What the Helix Faces of FliJ Ask of a Small Binder

A phenylalanine sits at the heart of this site, with leucines and tyrosines around it and charged side chains close by. A binder here has to satisfy greasy, polar and charged neighbors at once. The target is FliJ, a flagellar export protein from an unclassified Salinisphaera, and the binder is an 82-residue minibinder. Every structure and outcome below is a model's prediction; none has been measured in a lab.

Target sequence: MQQREQQLATLGRLAGERVRQAVTELGHSRGEAARQAGRLQELEQYLDEYRASAAAEGRAASPVLLANQRAFMARLQQAVEMQMQVVDAARARESEAHGCWQGQRQDARRVETLLNRAHDTARIRRLGLEQKMADDQAVQRFGQPALVGG
Starting binder sequence: MSKEERKKVIKRIEELLEEMGEIGGYEGIEEMKESVMEVLEEMSDEKVEKYLKLVEEFREKGLVSAPSFYRLELELFKIALE

Predicted starting complex, target first:
Amino acid sequence: MQQREQQLATLGRLAGERVRQAVTELGHSRGEAARQAGRLQELEQYLDEYRASAAAEGRAASPVLLANQRAFMARLQQAVEMQMQVVDAARARESEAHGCWQGQRQDARRVETLLNRAHDTARIRRLGLEQKMADDQAVQRFGQPALVGG
Amino acid sequence: MSKEERKKVIKRIEELLEEMGEIGGYEGIEEMKESVMEVLEEMSDEKVEKYLKLVEEFREKGLVSAPSFYRLELELFKIALE
Repeated sequence: MQQREQQLATLGRLAGERVRQAVTELGHSRGEAARQAGRLQELEQYLDEYRASAAAEGRAASPVLLANQRAFMARLQQAVEMQMQVVDAARARESEAHGCWQGQRQDARRVETLLNRAHDTARIRRLGLEQKMADDQAVQRFGQPALVGG
Repeated sequence: MSKEERKKVIKRIEELLEEMGEIGGYEGIEEMKESVMEVLEEMSDEKVEKYLKLVEEFREKGLVSAPSFYRLELELFKIALE
């Protein structure tokens, strides 16, 4: 009886620790996804700013300037494309961490329900034993057993 | 400015970019330096000095991340086309 309550209490502490760990991991993955999305947005803004500036000027540039502008644009476009994949991976990890947290939370709720039931069962049995002891003291004076069902 | 003074300014820009790229770990620094040097050779003395001032400002503020280098290269082209 008391051993089952202790075992369930131990499982409850372990489940609580797993929920806390899952919350921490979800927070880390969410922060990482946000940071990587911010980096992508910044790269996209630079690309947009350059395209707008080039369109507004309308002036012919030297072959050297044009070659260097094209090389910079290619490097920036590649950085954007690589960063998009990084963001997608970070969002996938966040989604996985979110699912893990939900599962741990559900497990912890199940253990809590079992522990509450074990406590209630133990309380009812204890009250029944106290009634039986009171009845047995009265019977000792008169020699007749009294029955208190649990 | 004299031809020798202009060379010193351009060399100073190259040295600043190399230092900043090393501190910030920018993988594109060698390609950027090559591009900057070529573009600077076509710019007026006034534009070269304007760019030096900008690079010095970024260094002073500790702006050595990859986005900072993209900004510096974008500004280079803006100055060159003014």

The phenylalanine is target F72. In the starting model, binder helices 2 and 4 cover the site. Binder Y70, E73, L74 and F77, all on helix 4, touch F72, while binder E73 also forms a salt bridge with target R75. Each step below tests one or more changes on the current lead, which at first is the starting design.

1. Problem: What happens with E31->D on helix 2 and F77->Y and L81->R on helix 4? Binder E31 pairs with target R75, F77 lies against target L65, N68, Q69 and F72, and L81 meets target E57 and L65. Solution: The modelled interaction gets stronger, and all three changes carry forward. Y77 keeps F77's contacts and adds a hydrogen bond to the backbone of target N68. R81 rests on target E57, while D31 has only slight contact with R75. The tyrosine probably helps by adding polarity without giving up its ring, though the three changes are not separated.

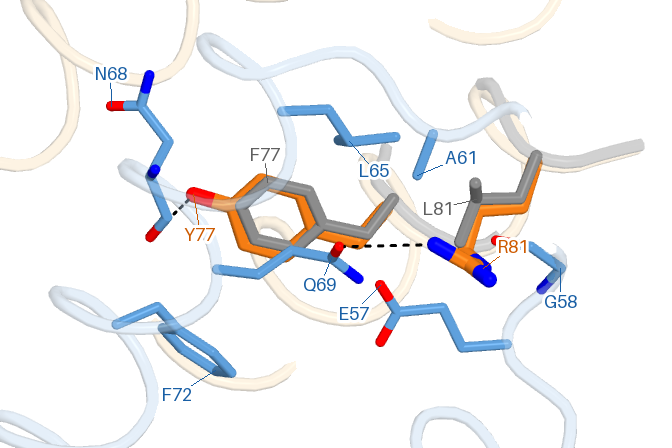
Binder changes F77->Y and L81->R near target L65, N68, F72 and E57, with old side chains gray, new ones orange and target residues blue. Throughout, dashed lines are the polar contacts of just the one model drawn; the description keeps to bonds found in a majority of the models.

2. Problem: Can helix 4 take Y70->L together with Y77->P? Binder Y70 touches target L43, F72, L76 and A79; Y77 covers L65, N68, Q69 and F72 and bonds to the N68 backbone. Solution: Predicted binding is far weaker, so the lead stands. The model gives no reliable placement, leaving no new contacts to read. Proline commonly disrupts helices, which may be the larger problem, but the pair was tested together.

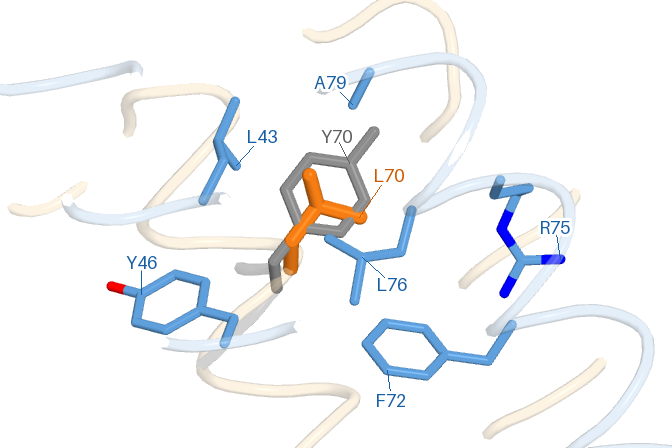
Binder change Y70->L beside target L43, F72, L76 and A79.

3. Problem: How do V39->T on helix 2 and R71->E on helix 4 fare? Binder V39 touches target L65 and N68, while R71 lies on target Y46 and forms a salt bridge with E49. Solution: The pair underperforms the current lead in silico and is dropped. T39 hydrogen-bonds to target N68 but loses L65; E71 bonds to Y46 but cannot pair with E49. Placing a negative charge near a negative glutamate is a likely cost.

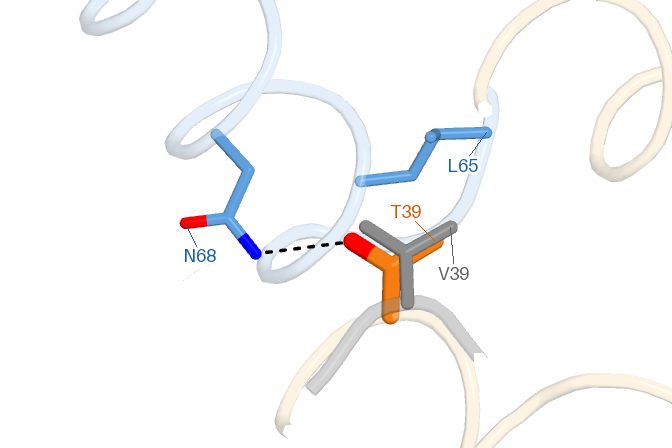
Binder change V39->T beside target L65 and N68.

4. Problem: What do Y26->I, in a loop, and R71->K, on helix 4, do? Binder Y26 makes only slight contact with target R75; R71 touches target Y46 and pairs with E49. Solution: This step is favored by the calculation, and both changes join the lead. K71 keeps the Y46 contact and the E49 salt bridge, while I26 has no lasting contact with the target. Lysine preserves the positive charge, but the contacts do not explain why the design improves.

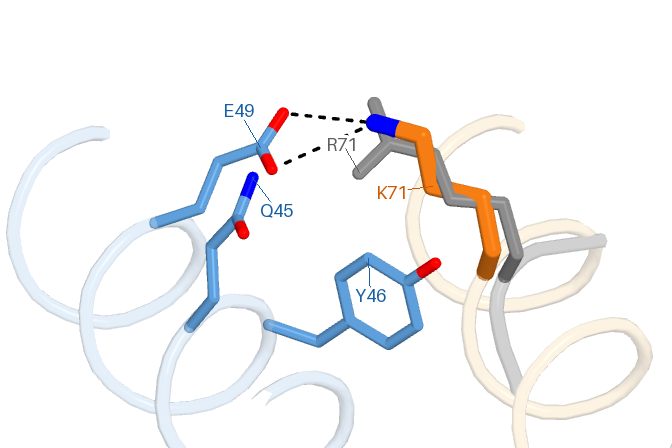
Binder change R71->K near target Y46 and E49.

5. Problem: Does position 77 need its tyrosine, or will Y77->L do? Binder Y77 touches target L65, N68, Q69 and F72 and hydrogen-bonds to the N68 backbone. Solution: The calculation sees the two as roughly level, so the lead is kept. L77 reaches target Y50, Q69 and F72 but loses the hydrogen bond and its contact with L65 and N68. Leucine's greasy side chain may make up for the lost polar contact.

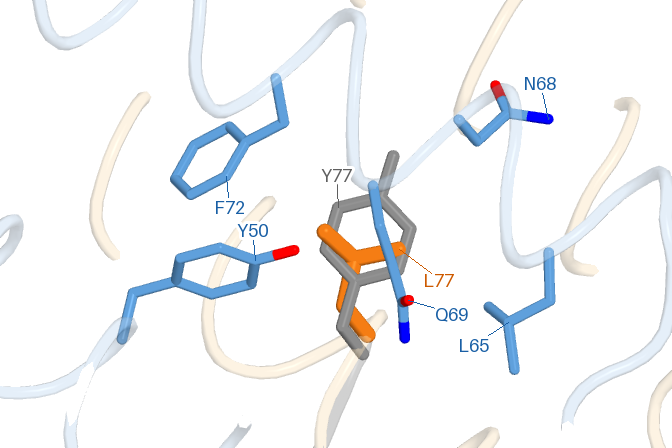
Binder change Y77->L among target Y50, L65, N68, Q69 and F72.

6. Problem: How do K78->Y and R81->K, both on helix 4, compare with the lead? Binder K78 pairs with target E49. R81 hydrogen-bonds to the side chain and backbone of target S53 and lies against A54 and E57. Solution: Predicted binding barely moves, and the lead stays. Y78 grazes target E49, Y50 and S53; K81 has light contact with S53, E57, R59 and Q69. The contacts alone do not show what offsets the lost salt bridge and hydrogen bonds.

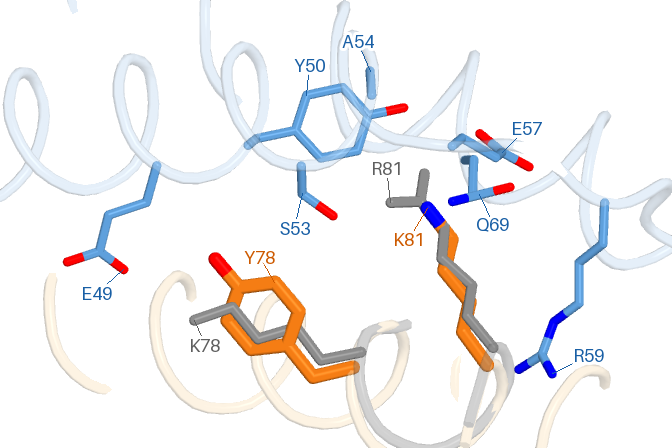
Binder changes K78->Y and R81->K near target E49, S53, A54 and E57.

7. Problem: What follows from M32->F on helix 2 with P67->A and Y77->F on helix 4? Binder M32 only brushes target R75, P67 touches R39, E42 and L43, and Y77 has its ring contacts plus the bond to the N68 backbone. Solution: The modelled interaction gets weaker, and the set is not kept. F32 still just brushes R75, A67 retains only E42, and F77 keeps the ring contacts without the hydrogen bond. Less contact at 67 and less polarity at 77 are both plausible causes.

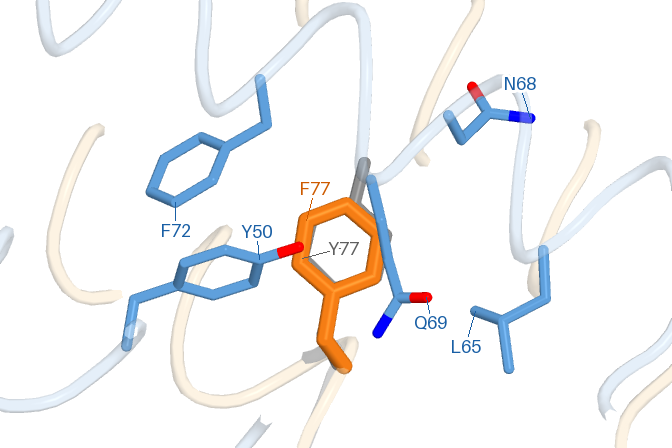
Binder change Y77->F beside target L65, N68, Q69 and F72.

8. Problem: At the start of helix 4's contact surface, what does P67->N do on its own? Binder P67 touches target R39, E42 and L43. Solution: The asparagine version outperforms the lead in silico and replaces it. N67 hydrogen-bonds to target E42 and to the backbone of R39, and still touches L43. Its polar side chain likely suits this polar corner better than proline's, and as a lone change it owns the gain.

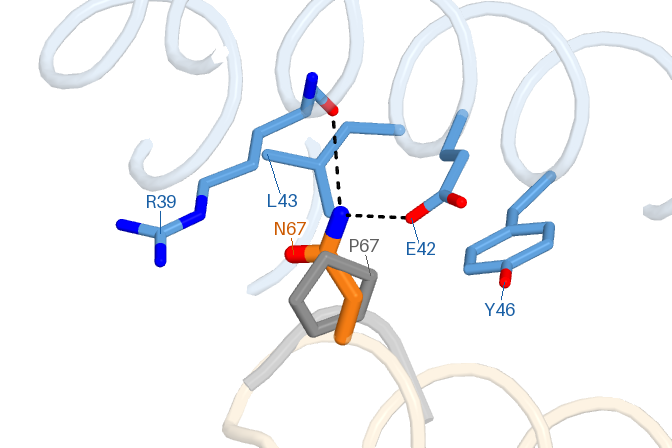
Binder change P67->N near target R39, E42 and L43.

9. Problem: What about M32->F on helix 2 with Y70->I and R81->L on helix 4? Binder M32 grazes target R75; Y70 touches L43, L76 and A79; R81 hydrogen-bonds to S53 and its backbone and contacts S53 and A54. Solution: The trio is strongly disfavored by the calculation, so the lead holds. F32 has no lasting contact, I70 meets L43 and F72, and L81 touches L65 while its own backbone bonds to R59. Losing tyrosine's ring and arginine's polar contacts may both hurt.

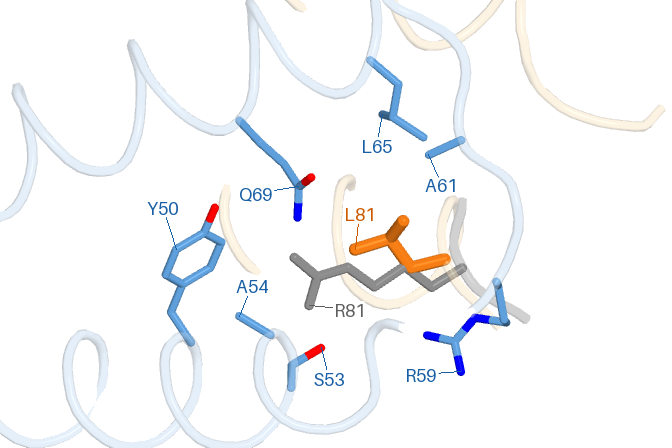
Binder change R81->L around target S53, A54, R59 and L65.

10. Problem: Can E73->Y and L74->K sit side by side on helix 4? Binder E73 touches target F72 and pairs with R75; L74 lies among Y46, E49, Y50 and F72. Solution: Predicted binding is much weaker, and neither change is kept. No dependable placement emerges, so new contacts cannot be described. Tyrosine lacks the charge that pairs with R75, which may contribute, but the two changes are not separated.

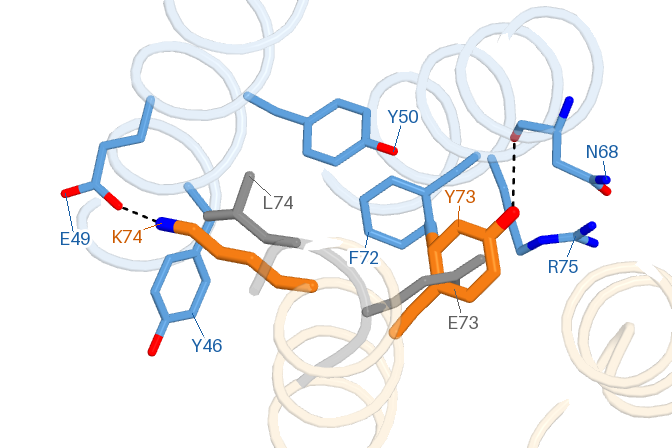
Binder changes E73->Y and L74->K near target Y46, Y50, F72 and R75.

11. Problem: How does E73->Y behave alongside Y77->F? Binder E73 touches target F72 and pairs with R75, while Y77 touches Y50, L65, N68, Q69 and F72 and bonds to the N68 backbone. Solution: This double change falls behind the lead in the calculation and is set aside. Y73 stays on F72 and hydrogen-bonds to R75; F77 loses Y50 and the bond to N68. Giving up a charge pair and a hydrogen bond is a likely cost.

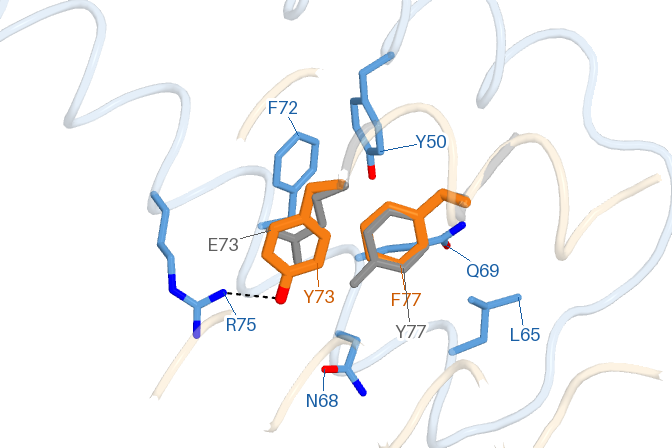
Binder changes E73->Y and Y77->F near target N68, F72 and R75.

12. Problem: Is any acid enough at helix 4 position 73, as E73->D asks? Binder E73 touches target F72 and forms a salt bridge with R75. Solution: Predicted binding is weaker with aspartate, so glutamate stays. D73 still makes both contacts, but nearby binder L74 loses F72 and S35 loses its contact with N68. Aspartate's shorter side chain may disturb the fit, though the contacts at 73 do not explain the drop.

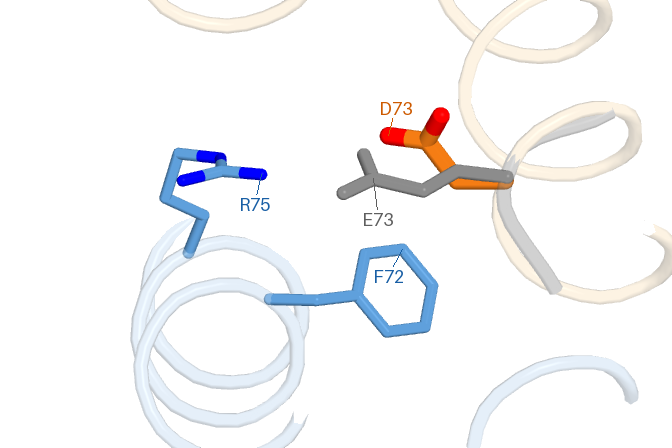
Binder change E73->D beside target F72 and R75.

13. Problem: What do V39->Q on helix 2 and A80->S and R81->W on helix 4 add up to? Binder V39 touches target L65 and N68, A80 grazes L65, and R81 bonds to S53 and its backbone and touches A54. Solution: The result is close to a tie, and the lead remains. Q39 keeps L65, S80 grazes R59, and W81 covers Y50, S53, A54 and E57. Tryptophan's broad surface may compensate for the hydrogen bonds lost with arginine.

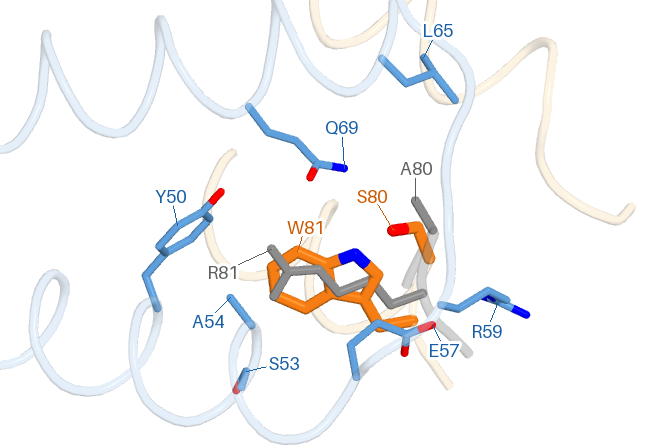
Binder changes A80->S and R81->W near target Y50, S53, A54 and E57.

14. Problem: What happens when N67->A and R81->L meet on helix 4? Binder N67 hydrogen-bonds to target E42 and the R39 backbone and touches L43; R81 bonds to S53 and its backbone. Solution: The modelled interaction weakens, so both changes are dropped. A67 touches only E42, while L81 meets L65 and its backbone bonds to R59. Neither new side chain can hydrogen-bond, a probable shared cause.

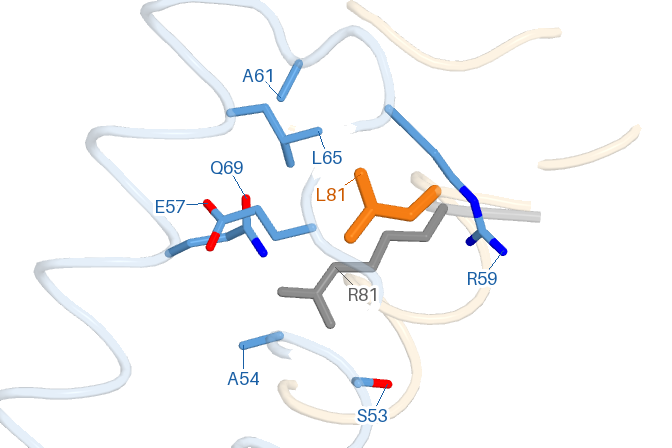
Binder change R81->L near target S53, A54, R59 and L65.

15. Problem: How do E38->D on helix 2 and K71->A and L74->E on helix 4 work together? Binder E38 hydrogen-bonds to target N68, K71 touches Y46 and pairs with E49, and L74 lies among Y46, E49, Y50 and F72. Solution: The calculation puts this set far behind the lead. D38 only grazes V64 and N68, the backbone of A71 bonds to Y46, and E74 bonds to Y46 while touching Y50 and F72. Removing a positive charge and adding a negative one near E49 probably hurts.

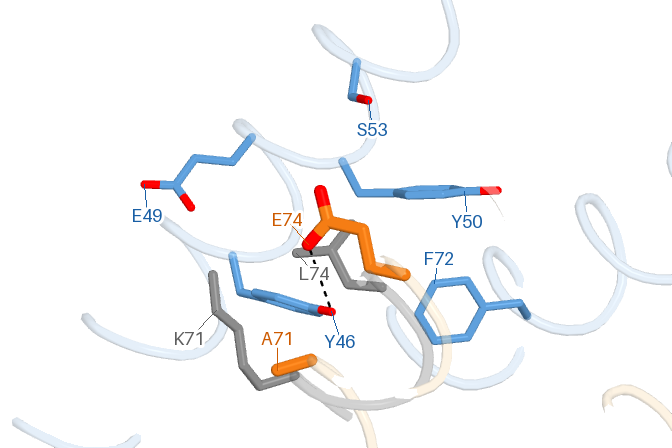
Binder changes K71->A and L74->E near target Y46, E49, Y50 and F72.

16. Problem: Does helix 4 accept E73->A, L74->K and R81->Q at once? Binder E73 touches target F72 and pairs with R75, L74 lies among Y46, E49, Y50 and F72, and R81 bonds to S53. Solution: Predicted binding drops sharply, and the lead is unchanged. The model finds no trustworthy placement to interpret. Alanine cannot form the salt bridge with R75, one possible factor among three.

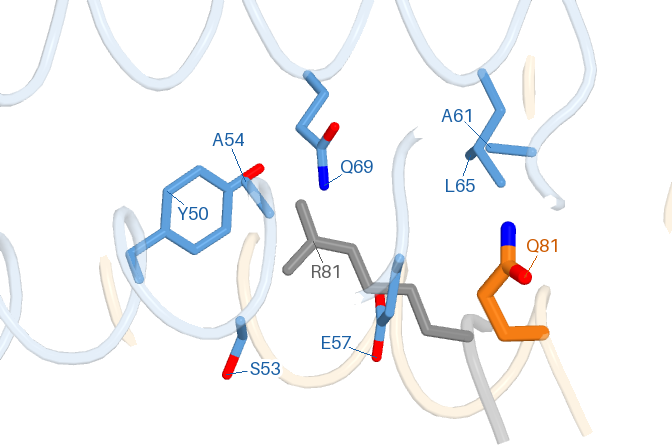
Binder change R81->Q near target S53, A54 and E57.

17. Problem: How much does the side chain at helix 4 position 74 matter, judged by L74->G alone? Binder L74 touches target Y46, E49, Y50 and F72. Solution: There is no clear difference, so the lead keeps its leucine. G74 only grazes Y46, Y50 and F72, and binder K71 moves its salt bridge from E49 to E42. That new pairing may help offset the lost greasy contact.

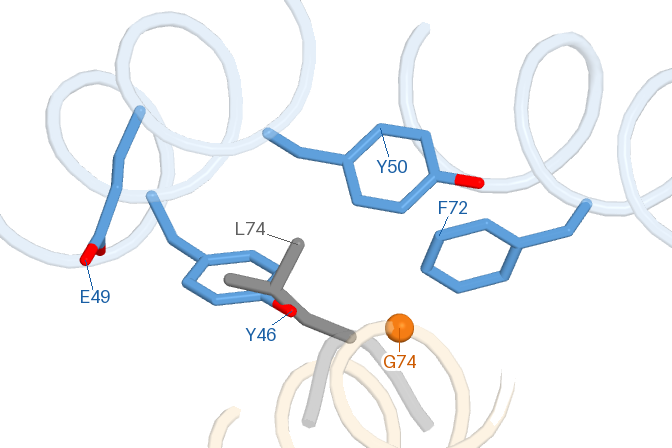
Binder change L74->G among target Y46, E49, Y50 and F72.

18. Problem: What do E38->Y on helix 2 and K71->M and E73->Y on helix 4 do together? Binder E38 hydrogen-bonds to target N68, K71 pairs with E49, and E73 pairs with R75. Solution: The combination is heavily disfavored by the calculation and is not adopted. Again no dependable placement appears. All three new side chains are uncharged, so losing both salt bridges is a plausible reason.

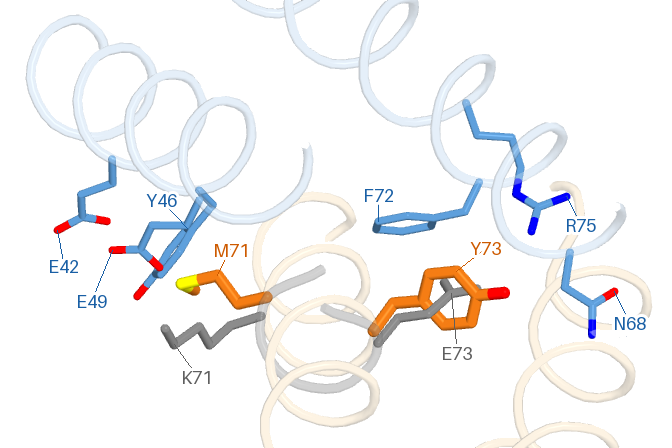
Binder changes K71->M and E73->Y near target Y46, E49, F72 and R75.

The best design overall is therefore the lead set in step 8, carrying E31->D, Y26->I, P67->N, R71->K, F77->Y and L81->R. Its predicted binding is far stronger than the starting design's.

Final binder sequence: MSKEERKKVIKRIEELLEEMGEIGGIEGIEDMKESVMEVLEEMSDEKVEKYLKLVEEFREKGLVSANSFYKLELELYKIARE

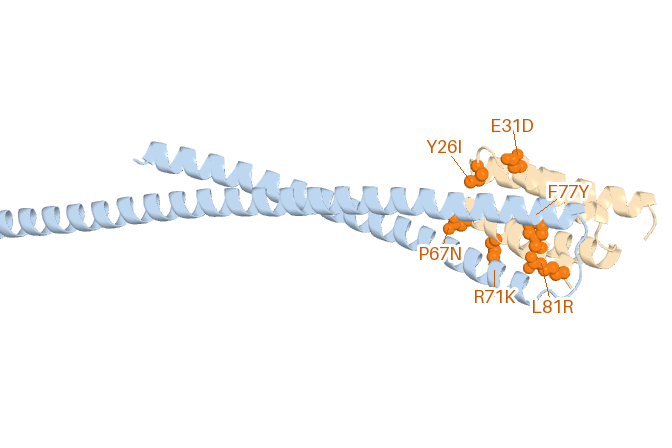
The whole final complex, with the target pale blue, the binder pale orange and side chains that differ from the start shown as orange spheres.

What does this target want from a binder? The predictions favor a helix 4 that matches charge with charge and rings with greasy ground. Position 73 favors glutamate, facing target F72 and R75: aspartate alone is weaker, and tyrosine and alanine appear only in weaker combinations. Position 71 favors a positive side chain facing target E49; glutamate, alanine and methionine all appear in losing sets. Position 67 favors asparagine, which can hydrogen-bond beside target R39 and E42.

Near target F72 and N68, position 77 suits tyrosine, though leucine alone does about as well. Position 70 keeps its tyrosine against target L43, L76 and A79, since leucine and isoleucine appear only in much weaker sets, never alone. Position 81 looks more forgiving: arginine reaches target S53, and lysine and tryptophan appear in sets that roughly tie. On helix 2, S35, E38, V39 and E42 supply supporting contacts, chiefly to target N68, L65 and S62, but their separate worth is untested.

The predictions advise against proline at 77, negative charge at 71, and lysine or glutamate at 74, with the caution that each was tried only alongside other changes. Glycine at 74 roughly ties, so the leucine there seems helpful rather than essential.